Designing a Minibinder for an FHA Domain-Containing Protein from Chromobacterium sphagni

The most distinctive residue at this site is a tryptophan, set in a strand of the target among leucine, phenylalanine and arginine. The target is an FHA domain-containing protein from Chromobacterium sphagni, and the chain shown may be one domain of it. FHA domains are best known for recognizing phosphothreonine. The binder is a minibinder of 75 residues.

The target sequence is: MKLAFFWQRLDSPGLEQAEVELGHQLALTASGSLLHADTGSSLRYRMQVDSHGRLGHAHIDISAPEGRQLTLQHTETGRWLVNGLPQADWDACQEFDLQNCGLTNALPIRRLRLAEGDSVELNMLFVRLPNLQAALCPQRYRAGCPTRTAAPATATNRRATAPKSR

The starting binder sequence is: RRVILNFDDDTVSDDDRTDYRSRYLLVLPRAEVDEEDLEDVEVLEFLIIEAEIAIGRSSRRYRKLRRLLRRARRR

This is the structural model for those sequences.
């Protein structure tokens, strides 16, 4: 089953287009392009997600502001390879997030299947633009029906703490 | 054959949005799918996630997708 997505950023100038092919269970493959004005980034990506919803492989080719490539592999035994080299410090991490990518934003939600009202804090392997630097970064995921109490806290956090690493 | 789903339902209040991210990404998705794939459970589950992130569980788009998912799970 083949889907085409287009994401428009609401809080900064940015666009993403992707083609996504859904496989068995949680498996998917995707290829996309992302433009983000705040970091001056222009990139293409490809990724493969296994039937358990975990990243198996990603390749990111950034052409602006400077050319760089990043290849990530996440093996069946939970090991991470960065450009073919082991990175053992990350072996406990199950989640992948590319900065400003709408597609990777959905992957943990899809894998974890949080019930309404549940939240979880995850250590993400977060890849930053424009340098393609990867590090573990905590992210909070909350599912369910937002309330007045939850919404004010969320809105304040998003606007009051804009990332400096842009 | 191809249909376009816009996730910009204007009936969603700010209090109804789901916050799946702590700080970094507010997006407005648009999906293009084969109409026949709107009967597929995996497609519907993926579209429901994107609708929830963008416009919340109270949105008309989310509720319509949930109805389609219930039908697909029955047959």
């Amino acid at each position: 089953m083949k889907l085409a997505f287009f994401w428009q950023r609401l809080d900064s100038p940015g666009l993403e287009q992707a083609e996504v092919e859904l496989g068995h269970q949680l498996a998917l493959t995707a290829s996309g392009s992302l433009l983000h004005a705040d970091t001056g980034s222009s990139l293409r990506y490809r990724m493969q997600v296994d039937s358990h919803g975990r990243l198996g492989h990603a390749h990111i080719d950034i052409s602006a502001p400077e050319g760089r490539q990043l290849t990530l592999q996440h093996t069946e035994t939970g090991r991470w390879l960065v450009n073919g080299l082991p990175q053992a410090d990350w072996d406990a991490c199950q989640e992948f997030d590319l900065q400003n990518c709408g597609l990777t934003n959905a992957l943990p939600i899809r894998r974890l299947r949080l019930a309404e009202g549940d939240s979880v804090e995850l250590n993400m392997l977060f890849v930053r633009l424009p340098n393609l630097q990867a590090a573990l970064c905590p992210q909070r995921y909350r599912a369910g029906c937002p309330t007045r109490t939850a919404a004010p806290a969320t809105a304040t956090n998003r606007r009051a703490t804009a990332p400096k690493s842009r | 054959r191809r249909v376009i789903l816009n996730f910009d339902d204007d009936t969603v209040s700010d209090d109804d949005r789901t916050d799946y991210r702590s700080r970094y990404l507010l997006v407005l998705p648009r999906a293009e799918v084969d109409e026949e794939d709107l009967e597929d459970v995996e497609v519907l589950e993926f579209l429901i996630i994107e609708a929830e992130i963008a416009i919340g569980r109270s949105s008309r788009r989310y509720r319509k997708l949930r109805r389609l998912l219930r039908r697909a799970r029955r047959r």

The tryptophan is the target's Trp7. In the starting model, the binder's loop and strand from Leu25 to Val33 run along the target strand that holds it, with several backbone hydrogen bonds. The binder's helix 3 covers target residues Leu3, Phe5, Ala106, Ile109 and Arg110. A binder loop around Tyr20 reaches toward the target's Tyr141 and Ala143. Structures and outcomes alike are computed, the outcomes coming from a model's own scoring of the interface, and nothing here is measured. Whether any of these designs really binds is unknown. Each step alters the parent sequence, which is the best design so far.

What does Tyr24Leu, in a binder loop, do to the starting design? It ranks lower, so the parent sequence stays. Tyr24 only grazes the target's Asp11, and Leu24 finds no lasting contact at all. The pose shifts, and neighbors lose more: Leu25 leaves Asn100, Leu26 gives up its backbone hydrogen bond with Leu10, and Val27 comes away from Trp7. Leucine lacks tyrosine's ring and hydroxyl, which may help hold this loop in place.

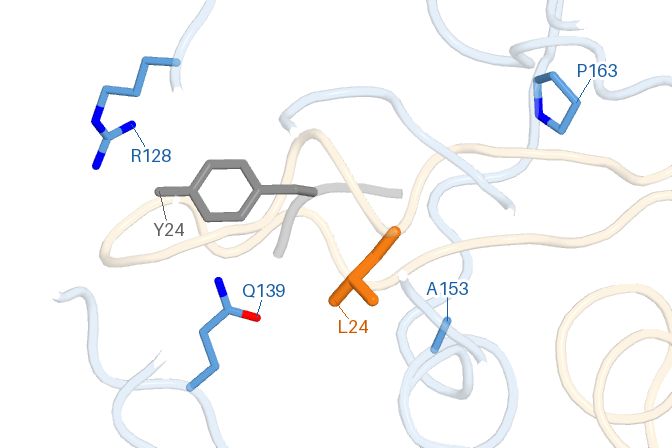
Close-up of Tyr24Leu, with the old side chain gray, the new one orange, and the target's Arg128, Gln139, Ala153 and Pro163 blue. The close-ups each come from a single predicted structure, whose polar contacts are dashed; the text follows the consensus of the predictions, so the two can differ.

Does Asp16Glu, which lengthens an acidic side chain in helix 1, matter? The model says yes: the changed design is less likely to bind, and the parent sequence is kept. Asp16 has no steady contact with the target, and for Glu16 the model does not settle on a placement it trusts. The charge is unchanged, so the contacts offer no explanation.

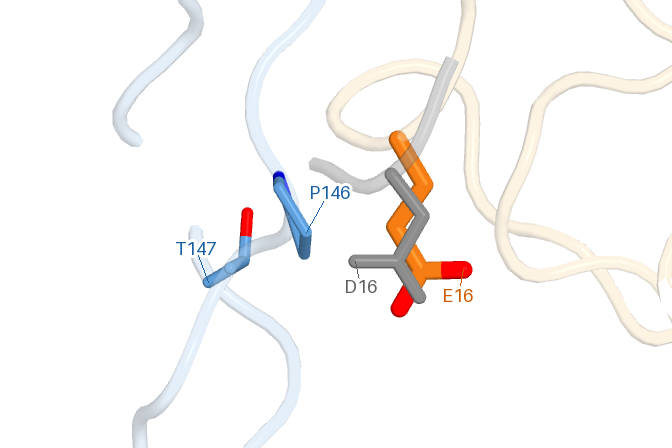
Close-up of Asp16Glu, with the target's Pro146 and Thr147.

How does the loop facing the target's tryptophan take Val27Tyr? The two designs rank about level, and the parent sequence remains. Val27 lies against Trp7 and Arg9, while Tyr27 keeps Trp7 and trades Arg9 for Gly102. Pro29 gains contact with Trp7, but Leu28 loses Leu10 and Ile49 loses Ala106. An aromatic ring can stack with tryptophan, and here any such benefit may be offset by the losses nearby.

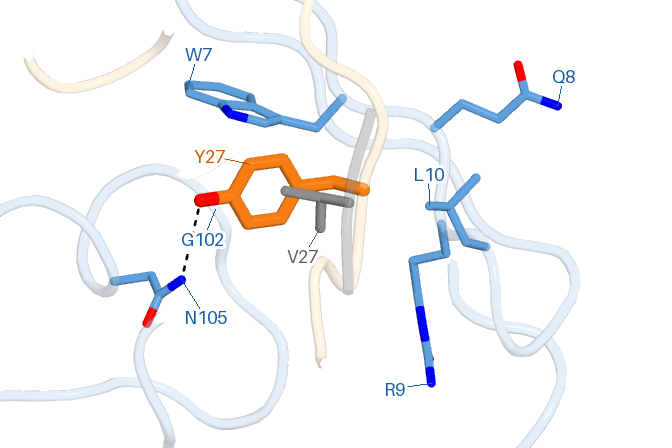
Close-up of Val27Tyr, with the target's Trp7, Gln8, Arg9, Leu10, Gly102 and Asn105.

What if a neighboring loop residue is trimmed by Leu25Ala? Predicted binding is essentially unchanged, and the parent sequence holds. Leu25 touches Arg9, Asn100 and Asn105; Ala25 only brushes Arg9. As the pose shifts, Pro29 picks up Trp7 and Val43 lets go of Leu22. Two of leucine's three partners here are polar asparagines, which may be why its greasy bulk is not missed.

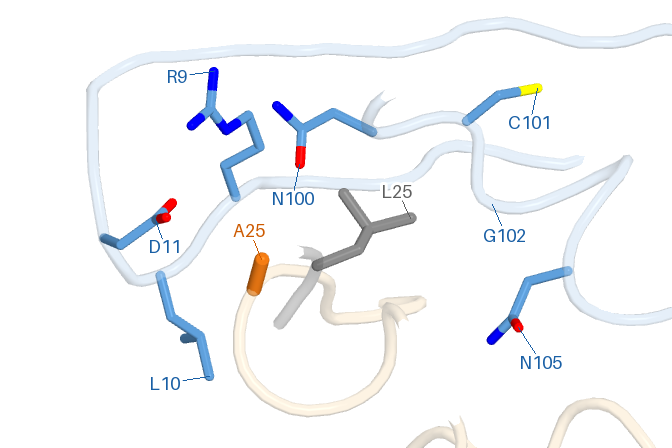
Close-up of Leu25Ala, with the target's Arg9, Leu10, Asp11, Asn100, Cys101, Gly102 and Asn105.

Can the loop after helix 1 take a larger aromatic, Tyr20Trp? This version is expected to be a weaker binder, so the parent sequence stands. Tyr20 packs against Ile109, Tyr141 and Ala143, but Trp20 keeps no steady contact. Arg30, Phe46 and Ile53 gain contacts with Phe6, Leu28 and Asn105 of the target, while Leu25 loses Arg9 and Asn100, and Leu26 loses its backbone bond with Leu10. Tryptophan's extra size may be hard to fit here.

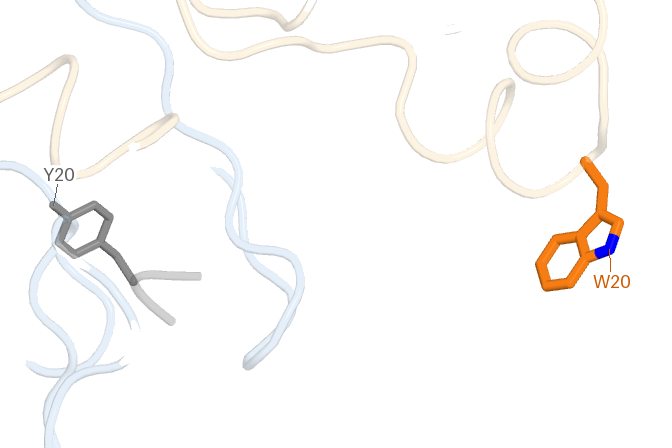
Close-up of Tyr20Trp, the old binder laid onto the new pose; no target residue is close enough to be drawn.

Returning to the residue beside Trp7, what does Val27Ala do? It ranks higher, and becomes the new parent sequence. Ala27 still touches both Trp7 and Arg9, as Val27 does. The pose shifts, and Pro29 now also rests against Trp7. A smaller side chain may let the loop sit better, though Val27Tyr and Leu25Ala bring the same proline contact without a gain in rank, so that contact alone does not account for the result.

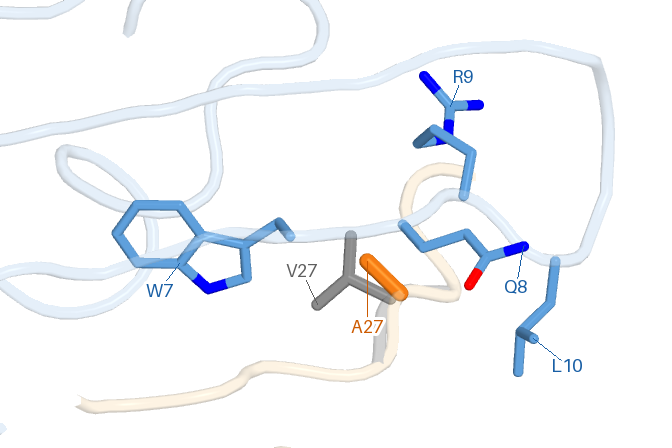
Close-up of Val27Ala, with the target's Trp7, Gln8, Arg9 and Leu10.

With Ala27 in place, what follows from Phe46Gln in helix 3? The change is predicted to diminish binding, and it is not carried forward. Phe46 sits among Leu3, Phe5, Leu22 and Arg110, whereas Gln46 touches only Met1 and Leu3, in a different overall pose. A polar amide is probably a poor substitute for an aromatic ring in a largely hydrophobic patch.

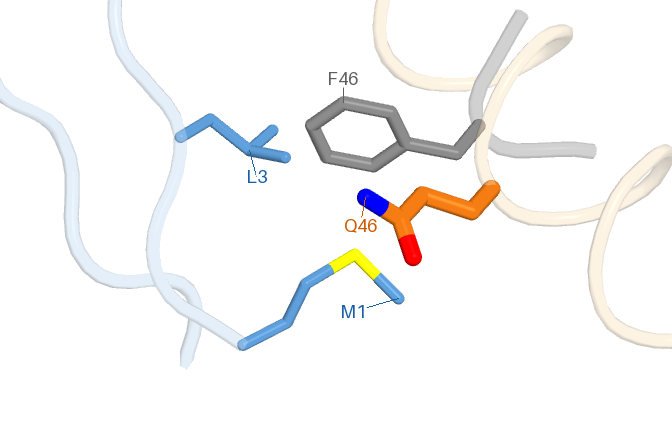
Close-up of Phe46Gln, the old binder laid onto the new pose, with the target's Met1 and Leu3.

Is there slack one turn earlier on the same helix, at Val43Ala? By the model, this design is less likely to bind, and the parent sequence is retained. Val43 contacts Met1 and Leu22; Ala43 keeps Met1 but loses Leu22, and the pose shifts. Alanine offers less hydrophobic surface, which may be enough to explain the drop.

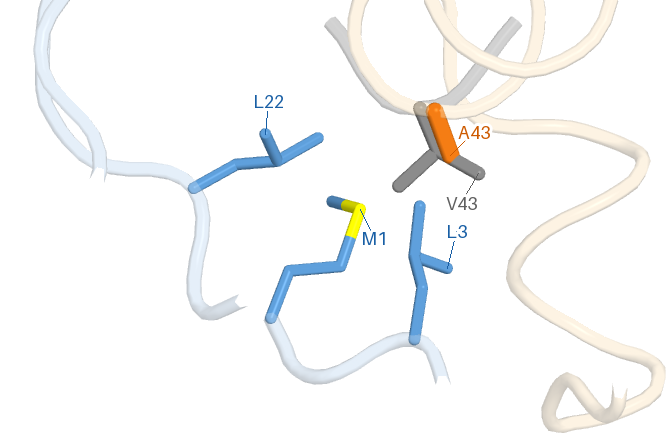
Close-up of Val43Ala, with the target's Met1, Leu3 and Leu22.

Would a bigger hydrophobic side chain serve in the middle of helix 3, as in Ile49Phe? It ranks far lower, and the parent sequence stays. Ile49 packs against Ala106, Ile109 and Arg110, but Phe49 holds on to Arg110 alone. The new residue is still hydrophobic, so size or shape is the likelier problem.

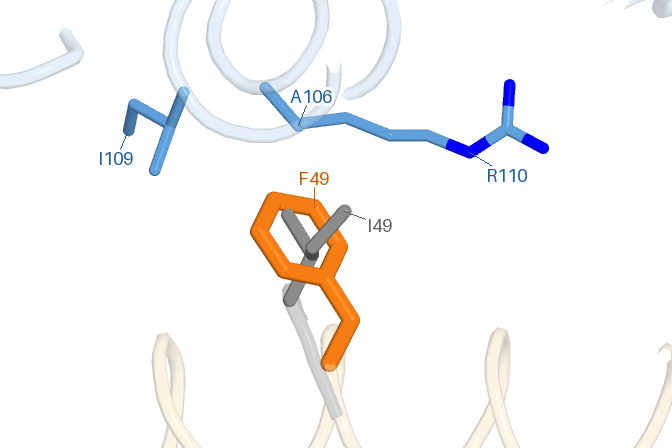
Close-up of Ile49Phe, with the target's Ala106, Ile109 and Arg110.

What is the effect of removing just a hydroxyl, by Tyr20Phe? The result is expected to be a weaker binder, and the parent sequence is unchanged. In this parent Tyr20 has no steady contact, and neither does Phe20. Elsewhere, the Arg2 side chain gains a hydrogen bond to the backbone of the target's Lys2, and Leu26 gains Arg9. The backbone bond with Leu10 passes from Leu26 to Leu25, and Ala27 loses both Trp7 and Arg9. The missing hydroxyl may matter, but no contact at position 20 shows how.

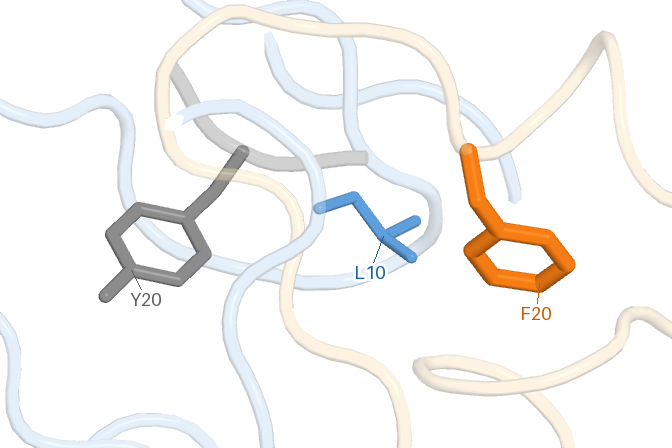
Close-up of Tyr20Phe, the old binder laid onto the new pose, with the target's Leu10.

How does a negative charge fare at the helix 3 isoleucine, with Ile49Glu? Predicted binding falls sharply, and the parent sequence holds. The contacts of Ile49 with Ala106, Ile109 and Arg110 have no dependable replacement, because the model gives Glu49 no placement it is sure of. Arg110 might welcome an acid, but a charge next to Ala106 and Ile109 is likely to be costly.

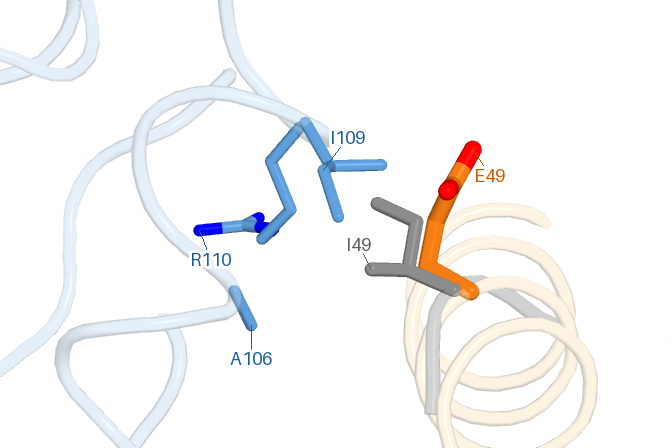
Close-up of Ile49Glu, with the target's Ala106, Ile109 and Arg110.

Asp16Glu can be asked again now that residue 27 is alanine: does the background alter the answer? This time it ranks about the same as the parent sequence, which is kept. Asp16 makes no lasting contact, and Glu16 merely brushes Pro146 and Thr147 as the pose shifts. With the charge kept and so little contact either way, a small effect is reasonable, but the contacts do not say why the earlier result was worse.

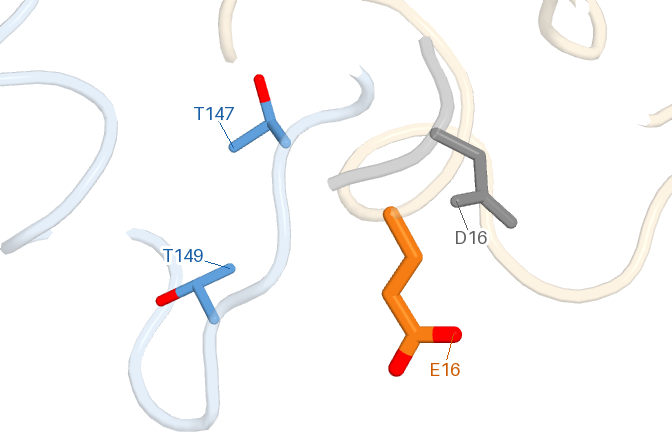
Close-up of Asp16Glu, the old binder laid onto the new pose, with the target's Thr147 and Thr149.

What does a long, positively charged side chain do in the loop, with Tyr20Arg? The model sees no clear difference, so the parent sequence remains. Unlike Tyr20, which lacks steady contact in this parent, Arg20 forms a salt bridge with the target's Asp97 and packs against Tyr141. The pose shifts too. The new charge pairing is sensible chemistry, yet it brings no predicted gain; its benefit may be offset elsewhere.

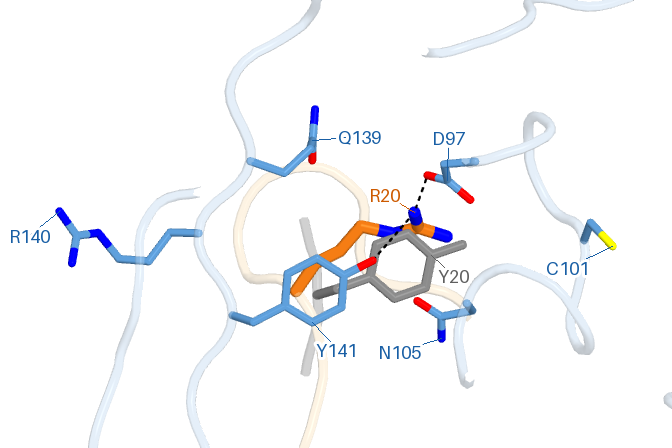
Close-up of Tyr20Arg, with the target's Asp97, Cys101, Asn105, Gln139, Arg140 and Tyr141.

Next to Ile49 on helix 3, what comes of reversing a charge with Glu50Arg? The design is far less likely to bind, by the model, and the parent sequence stands. Both Glu50 and Arg50 touch Phe5, but the overall pose is different. Since that contact survives, it cannot explain the fall; the switch from negative to positive charge is the likelier cause.

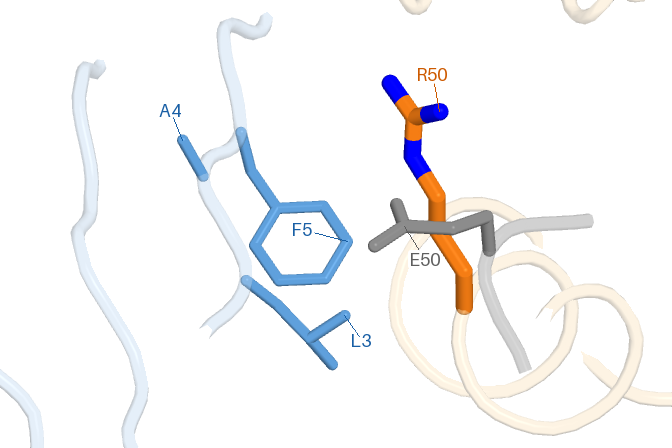
Close-up of Glu50Arg, the old binder laid onto the new pose, with the target's Leu3, Ala4 and Phe5.

Is the other basic residue, in Glu50Lys, treated differently? No: it also ranks far lower, and the parent sequence is kept. Glu50 touches Phe5, while Lys50 gets no placement the model trusts. Two different basic side chains giving the same large drop supports the idea that positive charge is unwelcome here.

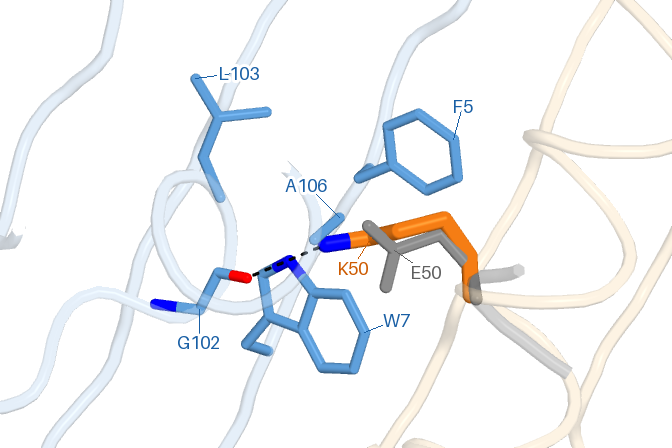
Close-up of Glu50Lys, with the target's Phe5, Trp7, Gly102, Leu103 and Ala106.

Finally for the loop after helix 1, what does Asp19Ser do, replacing an acid with a small neutral residue? It ranks far higher, and is carried forward with Val27Ala. This is surprising, since Asp19 forms a salt bridge with the target's Arg142 and Ser19 only skims Arg142, Ala143 and Gly144. Yet the pose shifts: Arg2 bonds to the backbone of Lys2, Tyr20 meets Ile109 and Tyr24 meets Gln99. Against that, Leu26 loses its backbone bond with Leu10, and Ala27 loses Trp7 and Arg9. Serine's small size may permit the new arrangement, but the contacts do not fully explain so large a gain.

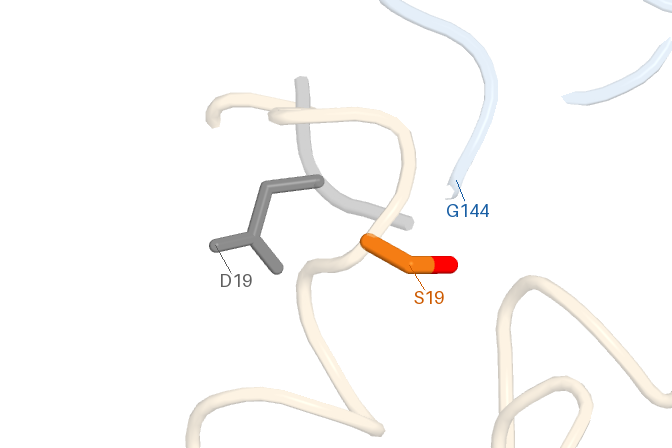
Close-up of Asp19Ser, the old binder laid onto the new pose, with the target's Gly144.

The overall best design is therefore the starting sequence with Asp19Ser/Val27Ala, and it ranks far higher than the start.

The final binder sequence is: RRVILNFDDDTVSDDDRTSYRSRYLLALPRAEVDEEDLEDVEVLEFLIIEAEIAIGRSSRRYRKLRRLLRRARRR

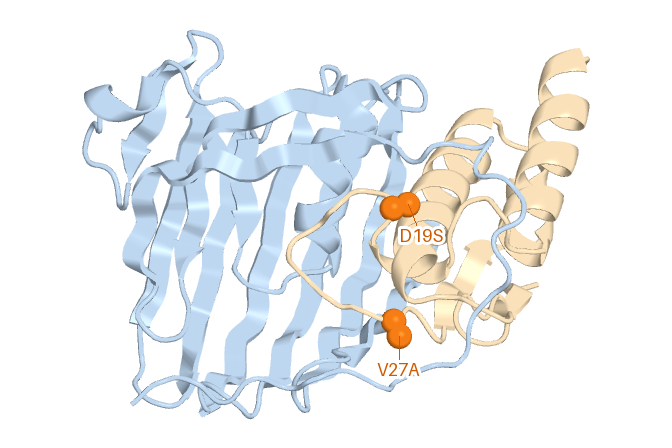
The whole final complex, target pale blue and binder pale orange, with the side chains that differ from the start as orange spheres.

What does this target want from a binder? The predictions favor a hydrophobic face on helix 3: Phe46 against Phe5, Leu22 and Arg110, Ile49 against Ile109 and Arg110, and Val43 against Met1. Polar, charged or ill-sized replacements tried there all rank lower. Position 50 favors glutamate, and basic residues are best avoided.

Along the target's Trp7 strand, the final model keeps backbone hydrogen bonds from Leu25, Ala27, Arg30 and Glu32. A small residue is favored at 27, where tyrosine gives no gain, while position 25 tolerates alanine in the starting design. In the loops, Tyr24 is preferred to leucine, and in the final model it contacts Asp97, Gln99, Asn100 and Asn105. At position 20, tyrosine ranks above tryptophan and phenylalanine, with arginine about equal. Serine is strongly favored over aspartate at 19, for reasons only partly visible. Arg23 with Asp97, Glu45 with Arg113 and Arg57 with Glu116 form salt bridges in the final model, but no change tests them. The broader lesson is that a new contact, even a salt bridge, does not guarantee a better prediction; what the whole interface does counts for more.